Scientist: The target is an outer membrane lipoprotein-sorting protein from Gammaproteobacteria: MFVPSVLAEPSVEQRLKQADSYRQEAGSIKAEVGVNQFVQGSLKATQLYDVYTKPGKGSLVVFKSAAEAGQKMLMQDDNYWLFMPKSRRPIRITPMQKLLGDASVGDISSLSWSESYRAEVKQPKLQVNGEDALELLLEAKSKGASYHKIELVLSASDSFPLAANLYLQSGKLAKTAQFSRGVMNNHPAVISMKLLDGIQQKNETIIEFKGSRTIDIDDKLFNPSYLVRNNLENI

The starting nanobody, numbered sequentially along its chain, is: EVQLVESGGGLVQPGGSLTLSCAASGFTGTIDRMAWYRQAPGKKRELVAYILIIGLALYMKSVKGRFTISRDNAKNSVYLQMNSLRAEDTAVYYCAADDALTGTTYWGQGTLVTVSS

A model of the two together, with the target as the first chain:
Amino acid sequence: MFVPSVLAEPSVEQRLKQADSYRQEAGSIKAEVGVNQFVQGSLKATQLYDVYTKPGKGSLVVFKSAAEAGQKMLMQDDNYWLFMPKSRRPIRITPMQKLLGDASVGDISSLSWSESYRAEVKQPKLQVNGEDALELLLEAKSKGASYHKIELVLSASDSFPLAANLYLQSGKLAKTAQFSRGVMNNHPAVISMKLLDGIQQKNETIIEFKGSRTIDIDDKLFNPSYLVRNNLENI
Amino acid sequence: EVQLVESGGGLVQPGGSLTLSCAASGFTGTIDRMAWYRQAPGKKRELVAYILIIGLALYMKSVKGRFTISRDNAKNSVYLQMNSLRAEDTAVYYCAADDALTGTTYWGQGTLVTVSS
Repeated sequence: MFVPSVLAEPSVEQRLKQADSYRQEAGSIKAEVGVNQFVQGSLKATQLYDVYTKPGKGSLVVFKSAAEAGQKMLMQDDNYWLFMPKSRRPIRITPMQKLLGDASVGDISSLSWSESYRAEVKQPKLQVNGEDALELLLEAKSKGASYHKIELVLSASDSFPLAANLYLQSGKLAKTAQFSRGVMNNHPAVISMKLLDGIQQKNETIIEFKGSRTIDIDDKLFNPSYLVRNNLENI
Repeated sequence: EVQLVESGGGLVQPGGSLTLSCAASGFTGTIDRMAWYRQAPGKKRELVAYILIIGLALYMKSVKGRFTISRDNAKNSVYLQMNSLRAEDTAVYYCAADDALTGTTYWGQGTLVTVSS
């Protein structure tokens, strides 16, 4: 029997991968996502989305609310597309494309912090609501990242994301996020995000991750040419 | 012109309490996070606590349970309630605030807190 003379703290890369695990699920997934916009404390609007994610292929957001039925957004590599019903021309967008309130398509996609950002410890020993925490500074590796810079607060014990400040390249605070713990398919997960615009503080947006399941997803759902043709059919 | 003005420092005995205040003026828009830092003689300035725009407060572990940071966004003000003060809390305390539009950090001139028998 031996006791190691040195126990390593998780590396920053290991912490980011663990943090990602609460926002991602293994395999091909259909997720149900709700977005609620509040104005001055009152619910103004609700939008519903189905999010299809296939490892190695990307994410497809399907708009489910009646007013926006037929709209789709595809996130594949660094390419982002909006497909409007009855249009043969998809529109190039960015991960900052707004959904409802302060929620952007990048916020509900299964995009990886550990793949998109390099990170360093900014504050190693913090306390948040009586919980040990740390703050990482994340800087984007590429143009495909949703934000240029993120100040990310993680639980020290399990690297669960607690809060984030999300910045544009200009230094502007785009929004802030708080993450809520829960369980999804018997695994620890982020079950909601509360978003506030960095400039306008009176309103909040709540993203709810309502449920998900593993499904078999045809690769063609991540093909822009197929999605253009399929825009003439209901999904 | 952006200005941060701290107040509330002074001399207090160990175990005592003080409340620091900082009022920000001259911001043309929203203030991102606000923070208190401190600098003891011969030491580098260190973070004490910060509070995000959403109201979430984060503390260095050394002040856990003794200090409380709060903010009043309507007054562009941040506060530090310091309880159970110890000699090692003696420092100049500085207010900091980030401009949400530009990312610029502005600093106050500091207020001295002395904890001594």

Colleague: None of these binders has been made or assayed; structures and outcomes alike are computed.

Scientist: True or false: T30N+A100L would outperform the starting nanobody.

Colleague: False, it is predicted to bind far worse. In the parent sequence, T30 in CDR1 hydrogen-bonds to the backbone of target I199 and rests against I199 and Q201. A100 in CDR3 pairs backbone to backbone with target L173. The variant has no reliable placement, and neither mutation can be blamed alone.

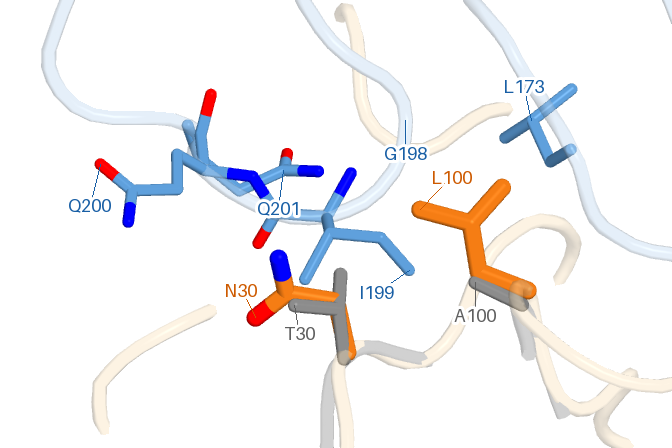
T30N+A100L is overlaid on the parent pose near target L173, I199 and Q201, with old side chains gray, new ones orange and target residues blue. These views use one predicted model apiece and draw its polar contacts as dashes; a bond that most other predictions lack is treated as absent in the text.

Scientist: Could I54V boost affinity?

Colleague: No, predicted binding falls sharply. I54 in CDR2 lies against target T176, Q178 and L196. Valine is one carbon smaller and may cover that surface poorly, though its contacts cannot be assigned.

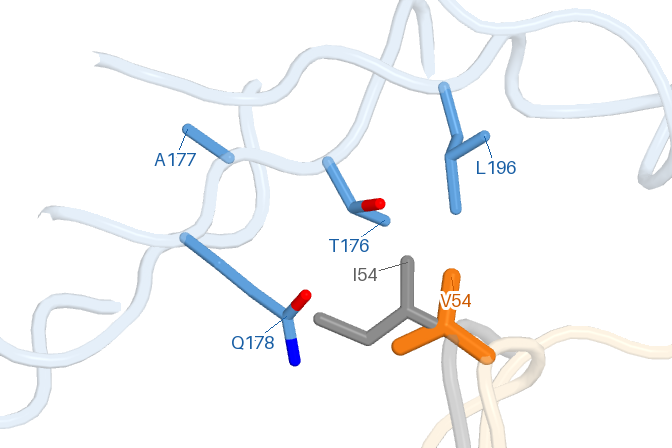
I54V is shown with target T176, A177, Q178 and L196.

Scientist: Which way does A57L shift affinity?

Colleague: Steeply downward, in the prediction. A57 in CDR2 only grazes target Q127 and V128, and the leucine variant finds no convincing fit. Such light contacts do not explain the loss.

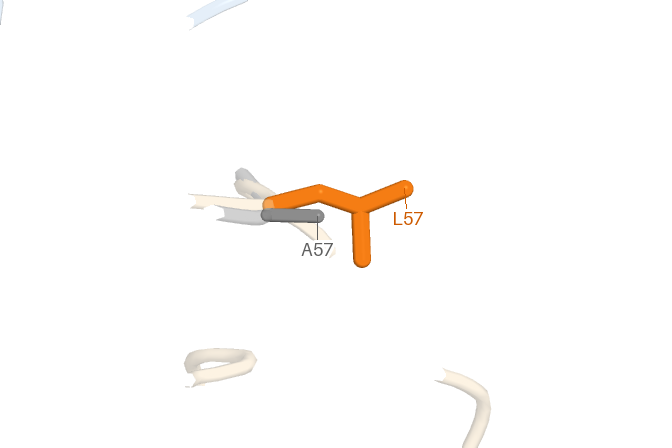
A57L is shown with no target residue close enough to draw.

Scientist: Does G103Y do anything to binding?

Colleague: Yes, it is expected to weaken it greatly. G103 in CDR3 just reaches target G171. With tyrosine the binding arrangement is uncertain; perhaps the loop needs glycine's small size or backbone freedom.

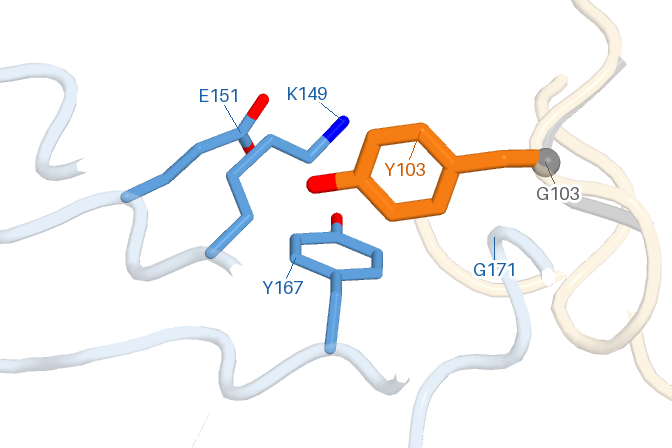
G103Y is overlaid on the parent pose near target K149, E151, Y167 and G171.

Scientist: True or false: A100P would beat the parent sequence.

Colleague: False, it is predicted to fall far short, with no dependable complex. Binder A100 shares a backbone hydrogen bond with target L173. Proline lacks an amide hydrogen and restricts the backbone, either of which could disrupt that pairing.

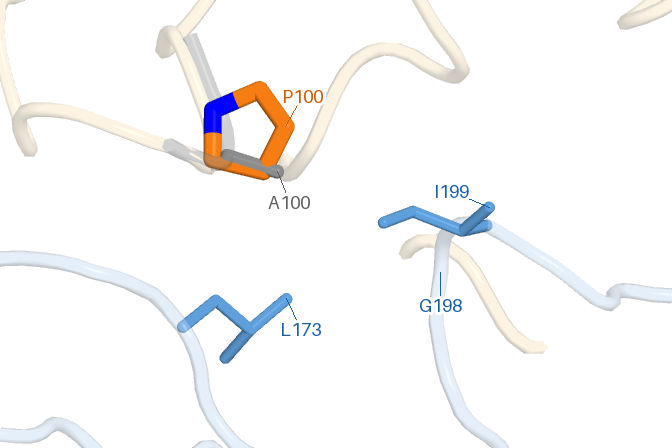
A100P is shown with target L173, G198 and I199.

Scientist: Could R33D+G103T strengthen binding?

Colleague: No, modelled binding is much weaker, and the nanobody's position is unresolved. R33 in CDR1 forms salt bridges with target E135 and E151, despite sitting near the positive K122. Aspartate would plausibly repel both glutamates, but the binder also loses G103, so the causes are entangled.

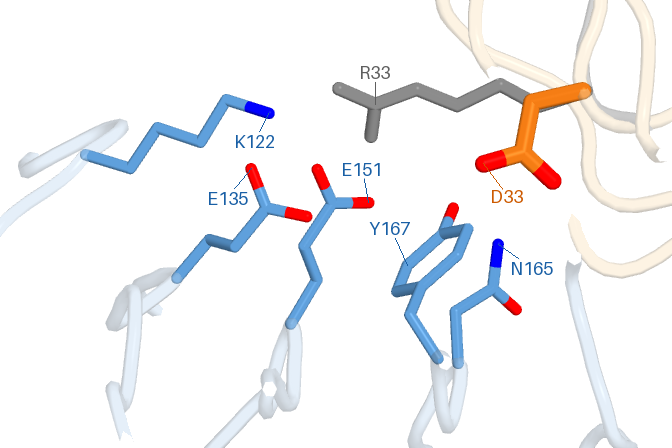
R33D is overlaid on the parent pose near target K122, E135 and E151.

Scientist: Predict the direction for L52Q.

Colleague: Downward; computed affinity drops a long way. L52 in CDR2 only brushes target A163 and N165, and glutamine yields no trustworthy pose. The leucine might support the loop's shape, but the contacts leave that open.

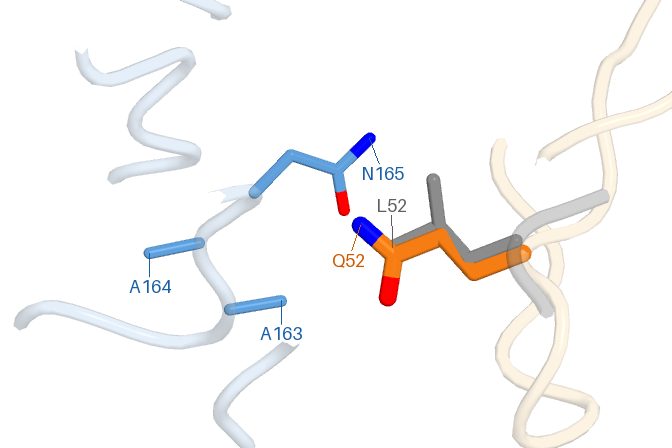
L52Q is shown with target A163, A164 and N165.

Scientist: Does D32A+I53L change binding at all?

Colleague: Yes, it is predicted to strengthen it, and this becomes the parent sequence. Binder A32 gives up aspartate's hydrogen bonds to target N165 and Y167 but still touches L173. Binder L53 keeps target T176 and trades Q201 for L196 and G198. Elsewhere, binder T30 now bonds to the backbone of target G198, binder Y50 meets target L126, and binder D98 approaches the like-charged target E151. Better nonpolar fit or avoiding a partly buried charge could explain the gain; this step cannot separate them.

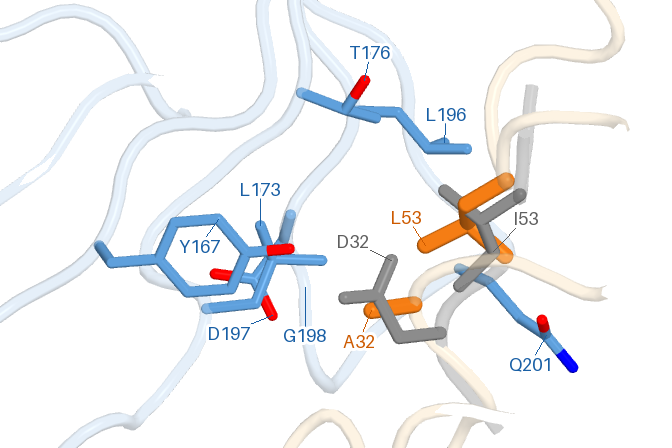
D32A+I53L is shown with target Y167, L173, T176, L196 and G198.

Scientist: True or false: T30I+Y50K would outperform that new parent sequence.

Colleague: False, it is expected to underperform. Binder I30 still touches target I199 and Q201 but has no hydroxyl for the G198 backbone. Binder K50 loses tyrosine's contact with target L126 and forms a salt bridge to E135, close to the positive K122. Meanwhile, binder R33 loses its own bridge to E135, so the new charge pair may merely replace an old one. Binder A100 also loses its packing against target L173.

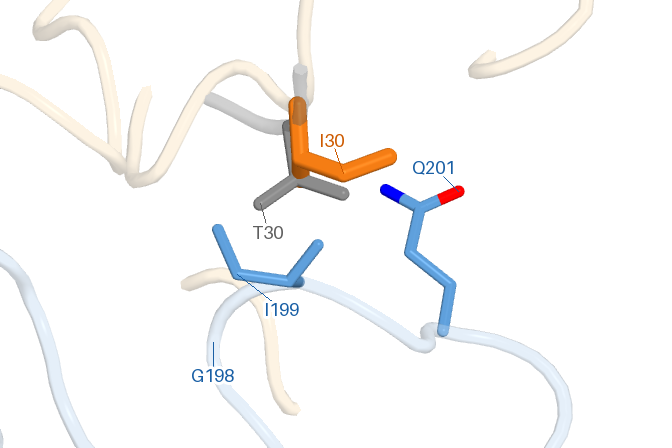
T30I is shown with target G198, I199 and Q201.

Scientist: Could Y50F boost affinity?

Colleague: Yes, predicted binding improves, and the mutation is kept. The binder's ring stays against target L126 and now leans on E135 without a hydrogen bond, while binder A32 slips off target L173. The hydroxyl seems dispensable, though these contacts do not show why removing it helps.

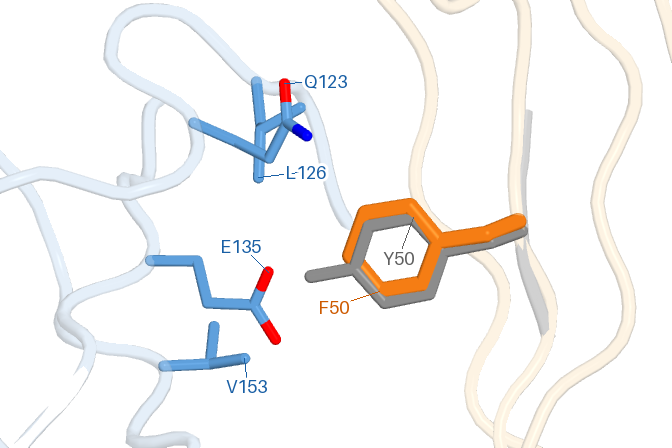
Y50F is shown with target Q123, L126, E135 and V153.

Scientist: Which way does L58A move affinity?

Colleague: Upward, by prediction, so it joins the parent sequence. L58 in CDR2 touches target L126, V128 and V153, whereas alanine retains only L126. However, binder A32 gains a backbone hydrogen bond to target N165 and contact with Y167, and binder T30 settles against target I199. The smaller side chain may let the nanobody seat better overall.

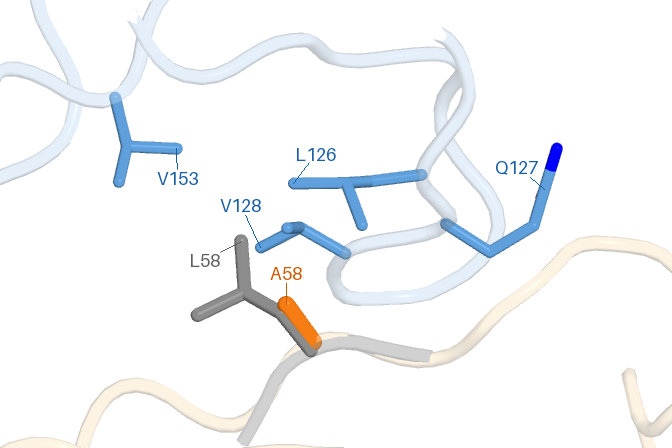
L58A is shown with target L126, Q127, V128 and V153.

Scientist: Does T30Q+R33Y affect binding?

Colleague: Yes, it weakens modelled binding. Binder Q30 hydrogen-bonds to the target backbone at D197, G198 and I199, where threonine bonds only to G198. But binder Y33 merely skims target E151, both of arginine's salt bridges are gone, and binder A32 leaves target Y167. The lost charge pairing probably outweighs the added bonds, although neither mutation is isolated.

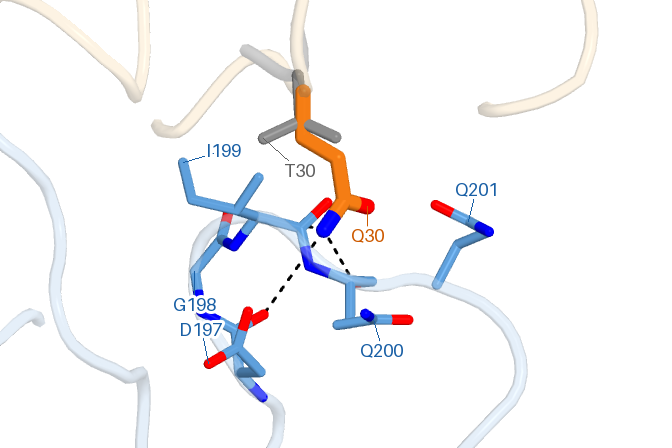
T30Q is shown with target D197, G198, I199 and Q201.

Scientist: True or false: L56F+L101S would bind better than the parent sequence.

Colleague: False, the two are predicted to roughly tie, so the parent sequence stays. Binder F56 keeps leucine's contacts with target V128, V153, L162 and A163 and adds Q178. Binder S101 gives up target I199 and only brushes G171 and K172. Binder L52 and L53 gain packing, while A32 loses its hold on target N165 and Y167. Gains and losses may cancel.

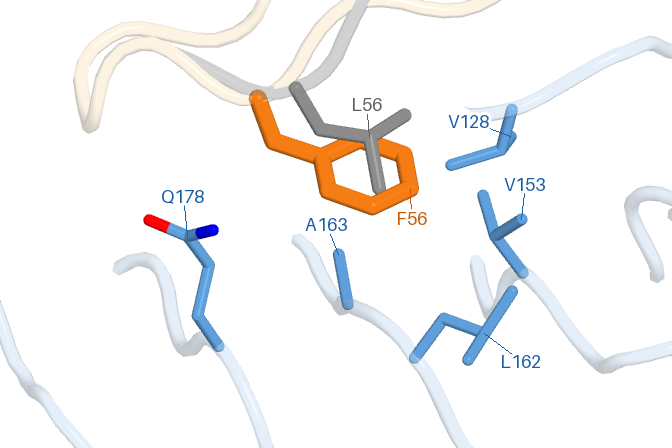
L56F is shown with target V128, V153, L162, A163 and Q178.

Scientist: Could T102F improve binding?

Colleague: No, computed binding stays about level, and it is not kept. Threonine or phenylalanine, this CDR3 residue scarcely reaches target S170 and G171, so the ring appears to have little to rest on.

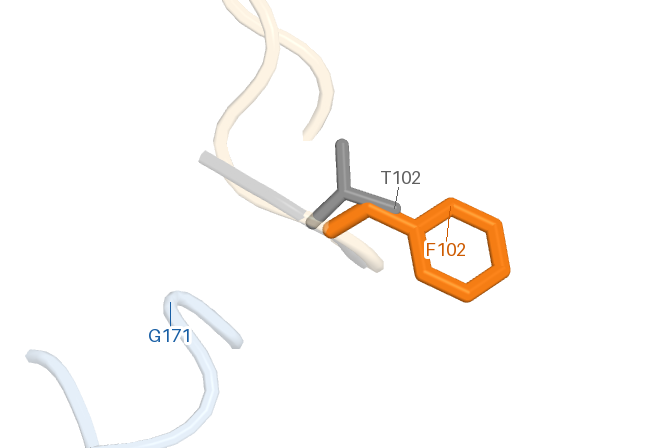
T102F is shown with target G171.

Scientist: Predict how F50Y shifts affinity.

Colleague: In neither direction; expected affinity is about the same, and binder F50 stays. Tyrosine restores the hydrogen bond to target E135 and keeps L126 but loses V153. Phenylalanine's earlier advantage does not show with binder A58 present, so it may depend on context.

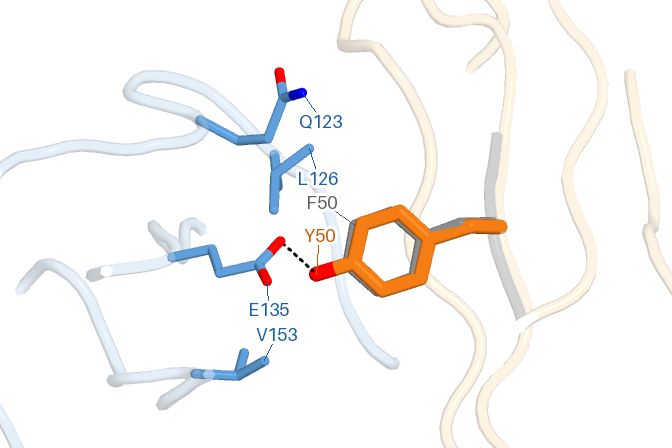
F50Y is shown with target Q123, L126, E135 and V153.

Scientist: Does A32L+L56I do anything to binding?

Colleague: Yes, it is predicted to weaken it severely, leaving no credible pose. Binder A32 sits against target Y167 and L173 with its backbone bonded to N165, and leucine might crowd that spot. Isoleucine branches nearer the backbone than binder L56 and might fit poorly on target V128, V153, L162 and A163. Either could be responsible.

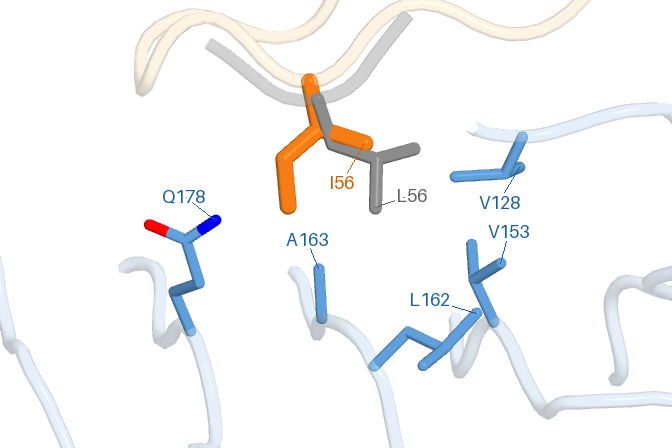
L56I is overlaid on the parent pose near target V128, V153, L162 and A163.

Scientist: Which design comes out best?

Colleague: The one carrying D32A+Y50F+I53L+L58A, with a confidently modelled interface and far better predicted binding than the start: EVQLVESGGGLVQPGGSLTLSCAASGFTGTIARMAWYRQAPGKKRELVAFILLIGLAAYMKSVKGRFTISRDNAKNSVYLQMNSLRAEDTAVYYCAADDALTGTTYWGQGTLVTVSS

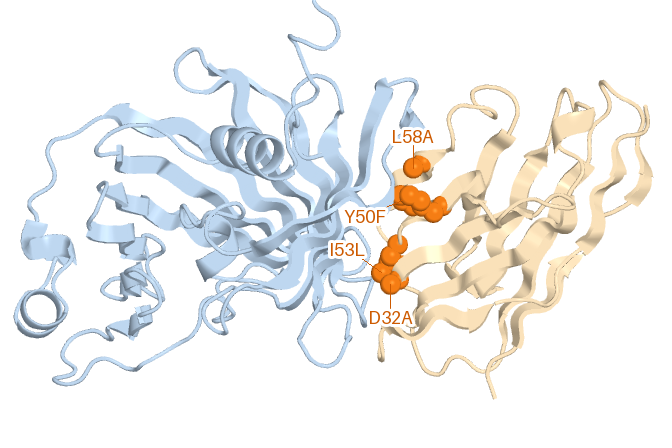
The whole final complex is shown with the target pale blue, the binder pale orange and the side chains that differ from the start as orange spheres.

Scientist: What does this target want from a binder?

Colleague: The predictions favor a nonpolar CDR2 across the target's strands. That means an aromatic ring at binder position 50 against target L126 and E135, leucine at 53 and isoleucine at 54 around target T176, leucine or perhaps phenylalanine at 56 over target V128 and V153, and a small alanine at 58.

Around that patch, they favor binder T30 bonding to the target's G198 backbone, a compact A32 beside target Y167, and a positive R33 between target E135 and E151. In CDR3, A100 and G103 pair with the backbones of target L173 and G171. Binder Y59 and K64 bond to target Q127, and binder K61 to target D132, though no step varies them.

The predictions argue against shortening binder I54, replacing R33, or placing glutamine at 52, proline at 100 or bulk at 57 and 103. They also suggest that light contact does not make a position safe to mutate, and that a good overall fit can matter more than an added hydrogen bond.